Mutations in a minibinder against a DUF458 domain-containing protein

The target is a DUF458 domain-containing protein with the sequence: MLWRKFSGEPIHLPIKEAVETAIKNETAAGNKLKVCIGTDSQVKGQETEFATVIVFLREGHGGFMYINNDKTRQKYSIKERMLVEVAKSIEIAYELCHLFTTYDVDMEVHADINTNPQFKSNDALREAMGYILGMGFAFKAKPEAFASSSCANKVVN

The starting binder is: MSLKEKYEKTLKKIKNDIKTGKLDLPEKQKDFFLLLALLIRMDAGNQINDEEFIKGLKEIIELVEEFKKAFKKQNQ

Computed backbone of the complex, before any changes:
């Protein structure tokens, strides 16, 4: 699994080591971090491409991110793709959560739950998703879910 | 195995794990996501109607609440 910076520069370390290094460097520079993890996807011909991002926000100014793209020929309905996006973000969150606890870094998962509010089933689906997400992590949905709706979206298009 | 059979199997697994105190949070969250994915597939394939889909979603929510209560009690 290959991660990269927004610039395109590849990250050759295992992601856990890269994230720990980033946290240490930012702390040494006097920055307090919040980390947001999100995933978005796009269908491109016969493939679906997912981008998962780890967004590092500095309190008061700026940020940077690490990006992983994944491609599959698996077919998904719109609702299924939303679930896969969330599942990919949660997988990364679980891989890194001990690290964030160790360094007292706030972390949250972003989910762009973009459903049509005209249907009762969409509200119930959003609620069920929120209950499952809330089992393990703080999360944000649209419009505050910028890691998925803005950051990951930019890097799949 | 049919989507309905997979759904029932996953549902049974989650209920049994709650009953027997097998409350590994990452594993159970994955199980709940799988359960939800199966329900969505049944809906997309017209194997259940909108009323049945909403009922299934509410049952999942109730089961998540049962898990959370058991998890909190085990970790007090």

All structures and changes in binding described here are computed predictions, and none has been checked by measurement.

If L36→N and L57→K are engineered into this binder, the target is predicted to find it a far looser partner. In the parent sequence, L36 meets target L83, L125, M129 and I132, while L57 meets target A124, L125 and A128. The variant cannot be placed reliably, but polar side chains probably suit this hydrophobic surface poorly.

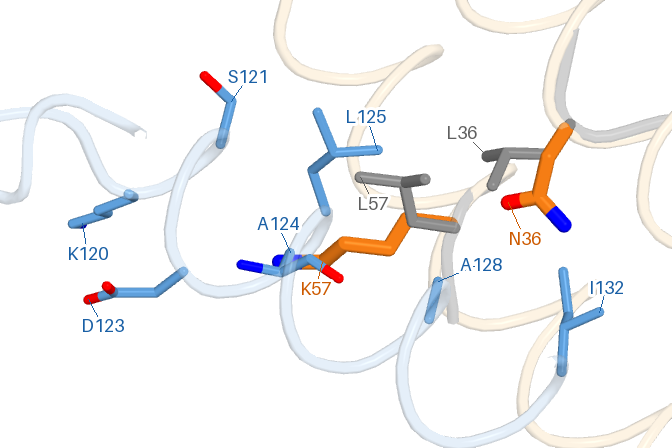
L36→N and L57→K are overlaid on the earlier pose near target L125, A128 and I132, with old side chains gray, new ones orange and target residues blue. These views use one predicted model apiece and draw its polar contacts as dashes; the text counts only contacts that most of the models share.

With F32→W and L57→F, predicted affinity falls sharply. Binder F32 normally rests against target I132 and M135, and L57 against the helix carrying target A124. Both replacements stay hydrophobic, so their bulk may be the problem, though no dependable pose emerges to show it.

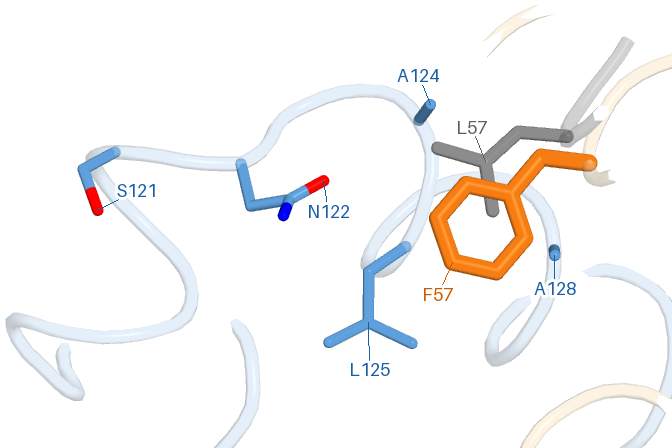
L57→F is shown beside target A124, L125 and A128.

For L25→R with E65→K, the predicted binding outlook is strongly positive, and this variant becomes the parent sequence. L25 lies against target M135, whereas R25 only grazes M135 and G136; position 65 keeps its contact with target Y131. The binder shifts: P26 moves from target Y94 to T101, Q29 releases Y94, and K30 settles against it and hydrogen-bonds to its backbone. The gain may come from this reseating, and neither mutation can be credited alone.

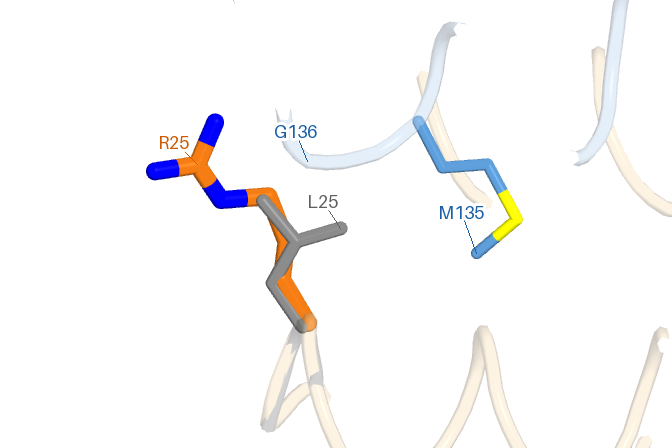
L25→R is shown in the new pose with target M135 and G136.

Relative to the parent sequence, F33→W with I40→V makes a far poorer predicted binder. F33 occupies a pocket formed by target I90, A93, Y94, C97, M107, I132 and L133. W33, perhaps too large for it, sits toward target L83 and V86, while V40 trades target A87 and L125 for K79 and E80. Binder K30 also loses target Y94.

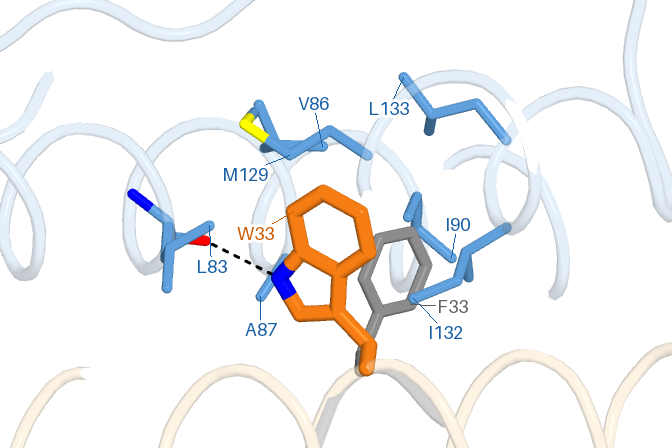
F33→W is shown with target L83, V86, I132 and L133.

Were the binder to take on Q29→Y and K68→M, the expected result would be a large loss of binding. Q29 hydrogen-bonds to the backbone of target I132; Y29 instead bonds to that of L133, G136 and F137, and M68 firms up a faint contact with target M135. However, the pose shifts and binder K30 loses its backbone bond, which may outweigh the local gains.

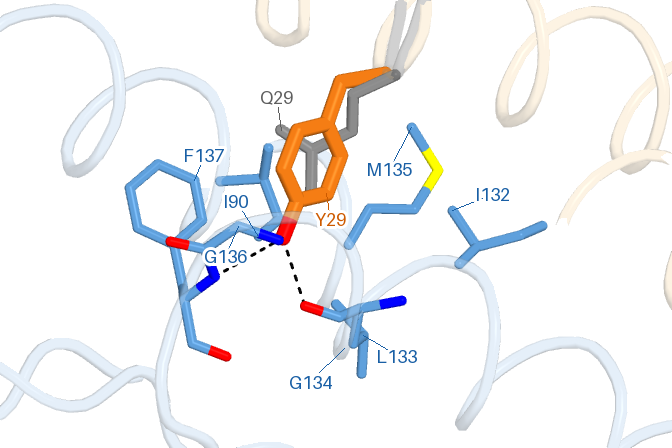
Q29→Y is shown with target I132, L133, G136 and F137.

If F33→A is introduced, the target is predicted to hold the binder far more loosely. Of the pocket that the ring fills, alanine reaches only target Y94, and the backbone bond from binder K30 disappears. This single mutation suggests that burying the ring anchors the interface.

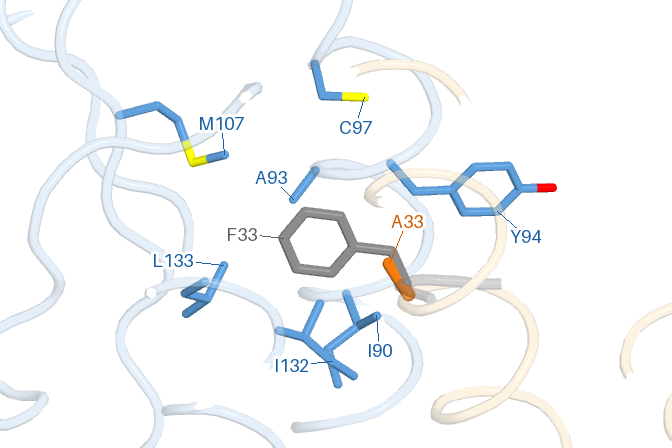
F33→A is shown among target I90, Y94, C97 and M107.

With D50→N, computed affinity stays about where it is, and the parent sequence keeps D50. A salt bridge to target K79 gives way to hydrogen bonds with target K79 and S121, plausibly an even exchange of polar contacts.

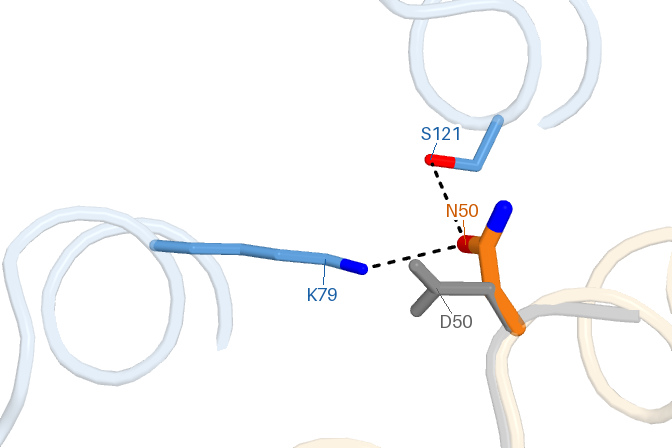
D50→N is shown with target K79 and S121.

For K30→R with I40→V, the predicted binding outlook is strongly negative. R30 leaves target Y94 and C97 for a salt bridge with E91, V40 again sits by target K79, E80 and L83, and binder F33 loses target A93 and Y94. Keeping the positive charge is apparently not enough here, though either mutation could be responsible.

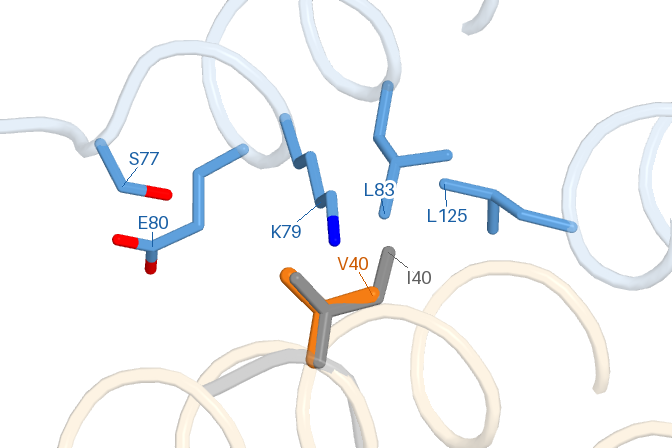
I40→V is shown with target K79, E80 and L83.

Compared with the parent sequence, A44→G with F67→R gives a much poorer predicted binder. A44 contacts target L83 and F67 contacts target M135, but neither replacement finds a lasting partner, and the pose shifts. Glycine may loosen the binder's second helix, while arginine removes an aromatic surface suited to methionine.

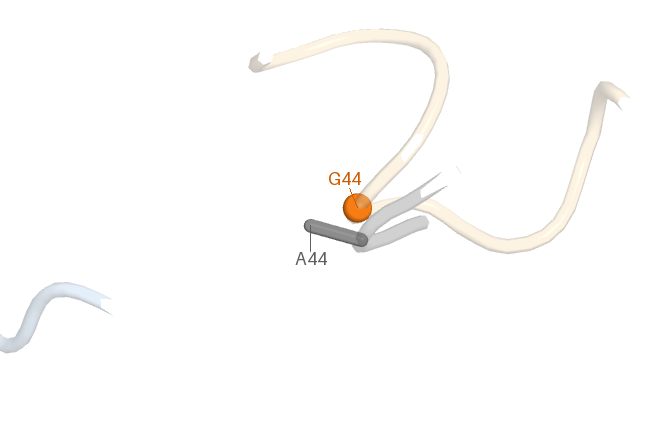
A44→G is shown with no target residue near enough to draw.

Were the binder to adopt A37→N and V64→M, binding would be expected to drop steeply. Position 37 moves from target I90 to L83, and position 64 keeps target Y131 but exchanges M135 for A128 and I132. A polar amide facing I90, or the longer methionine, could be pushing the binder out of register.

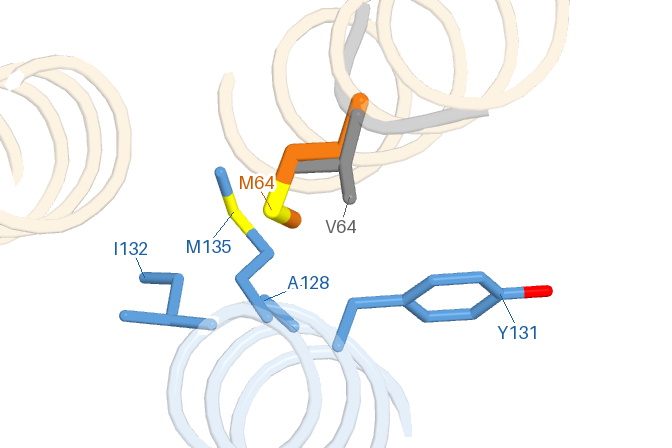
V64→M is shown with target A128, Y131, I132 and M135.

If K68→L is built in, the target is predicted to find a much looser partner. K68 only brushes target Y131, G134 and M135, while L68 settles against M135. The binder shifts, with P26 and Q29 returning to target Y94 as in the starting design and K30 losing its bond. A hydrophobic contact here may favor that earlier seating.

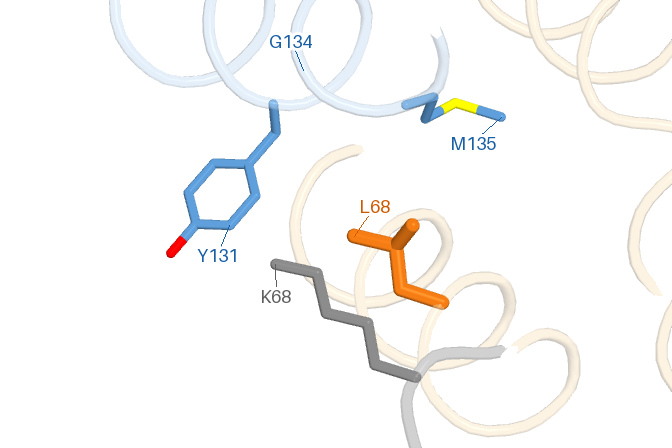
K68→L is shown with target Y131, G134 and M135.

With L57→R, modelled affinity falls a long way. Arginine keeps target A124 and gains a salt bridge to E127, but gives up L125, and binder K30 leaves target Y94 as the pose shifts. The ion pair seems a poor substitute for leucine's hydrophobic fit.

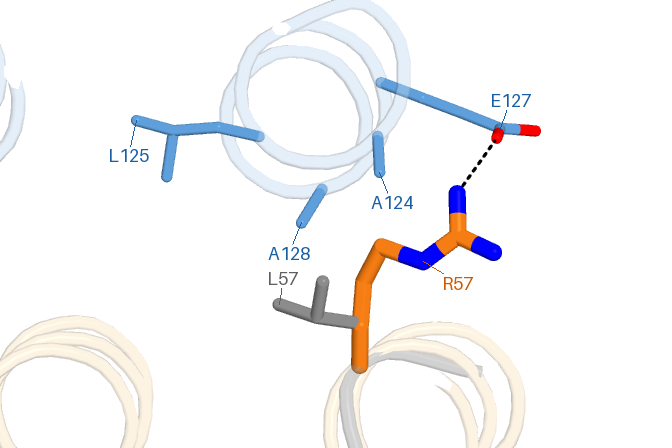
L57→R is shown with target A124, L125 and E127.

For K30→N, the computed binding outlook is strongly negative. Lysine lies along target Y94 and C97 and bonds to the Y94 backbone, whereas asparagine scarcely reaches Y94. It is probably too short to supply both the packing and the hydrogen bond.

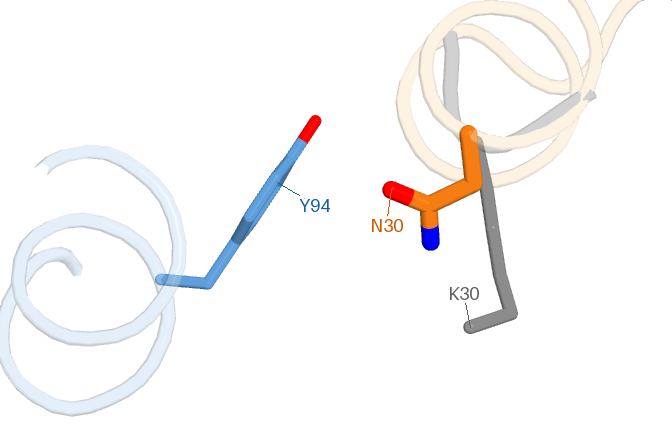
K30→N is shown beside target Y94.

Relative to the parent sequence, F32→Y with F33→S makes a far weaker predicted binder. Y32 preserves the contacts with target I132 and M135, but S33 retains only target Y94, and binder K30 loses its bond. The resemblance to F33→A points to the emptied pocket, although the tyrosine is not tested alone.

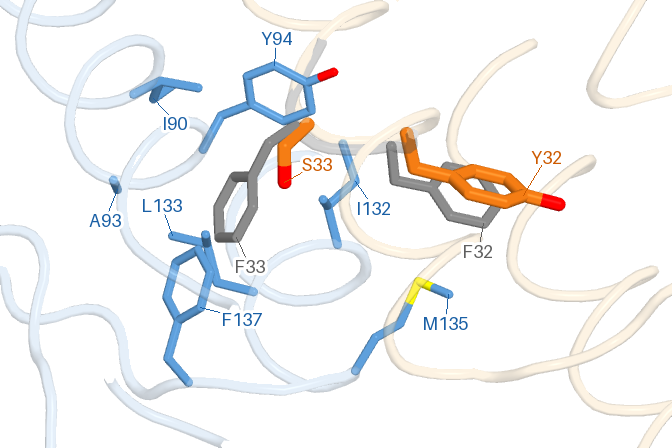
F32→Y and F33→S are shown with target I90, Y94, I132 and M135.

Were the binder to take on I40→L, the predicted result would be an improvement in binding, so this variant becomes the parent sequence. Both side chains touch target A87 and L125, but leucine exchanges L83 for V86 and I90. Branching farther from the backbone may fit this hydrophobic patch better, and leucine is also well suited to a helix.

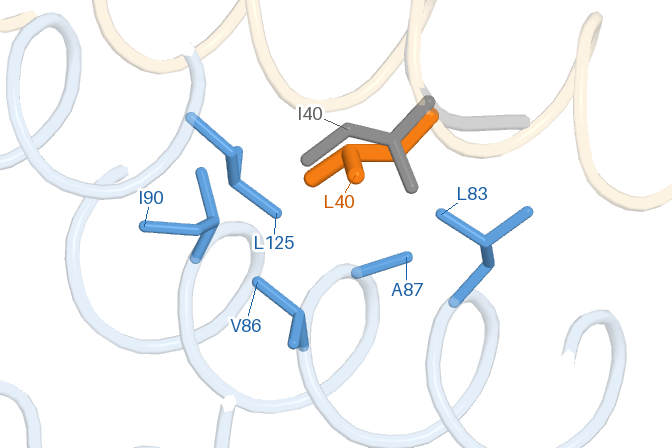
I40→L is shown with target L83, V86, A87, I90 and L125.

If K30→Q is engineered in, the target is expected to find the binder a far looser partner. Glutamine makes no persistent contact in place of those with target Y94 and C97, and binder F33 slips away from target A93 and Y94. Even this longer amide seems unable to replace lysine's reach and charged tip.

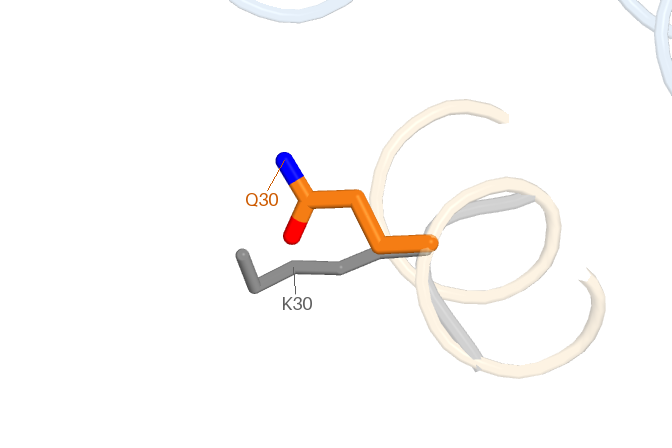
K30→Q is shown with no target residue within drawing range.

With L34→A, predicted affinity falls sharply. L34 leans on target Y94, which alanine does not hold. The pose shifts, and binder R25 and K30 lose their bonds to the backbone of target M135 and Y94, respectively. L34 therefore appears to brace the surrounding contacts.

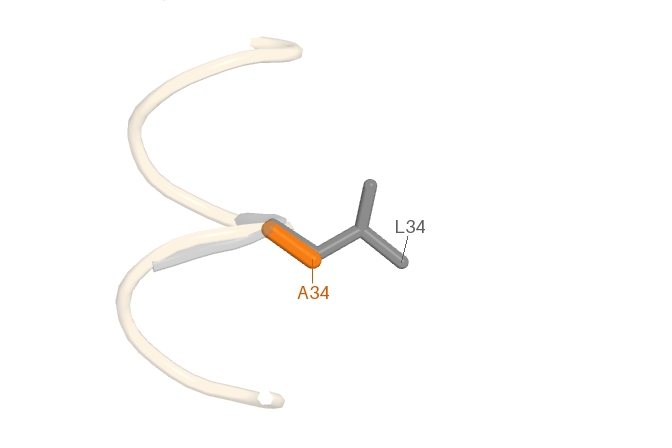
L34→A is shown with no target residue close enough to include.

The best design overall carries L25→R, I40→L and E65→K. It has a confidently modelled interface and is predicted to bind far better than the start. Its sequence is: MSLKEKYEKTLKKIKNDIKTGKLDRPEKQKDFFLLLALLLRMDAGNQINDEEFIKGLKEIIELVKEFKKAFKKQNQ

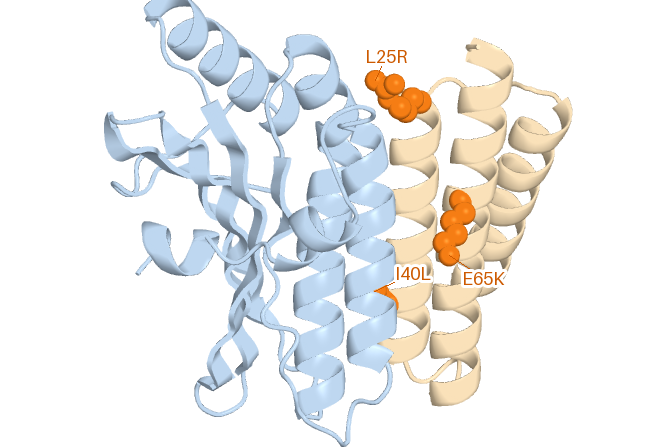
The final complex is shown with the target pale blue, the binder pale orange and the side chains that differ from the start as orange spheres.

The predictions favor a binder with a closely fitted hydrophobic face: phenylalanine at 33 in the pocket beside target Y94, leucine at 34 against that tyrosine, and leucine at 40 against target V86, A87, I90 and L125. Leucine at 57 is also favored, with less direct support for leucine at 36. Lysine at 30 appears to fix the seating, since its bond to the target Y94 backbone is missing from every variant that fares worse after that bond first forms. Binder R25 and K65 are supported only as a pair, while position 50 accepts aspartate or asparagine.

The predictions argue against shrinking binder positions 33 or 34, placing charge at 57, replacing K30 with an amide, or making position 68 hydrophobic. Larger aromatics and valine at 40 also fare badly, though only in paired mutations. Against this target, a new local contact is not expected to pay if it moves the binder off its hold on target Y94.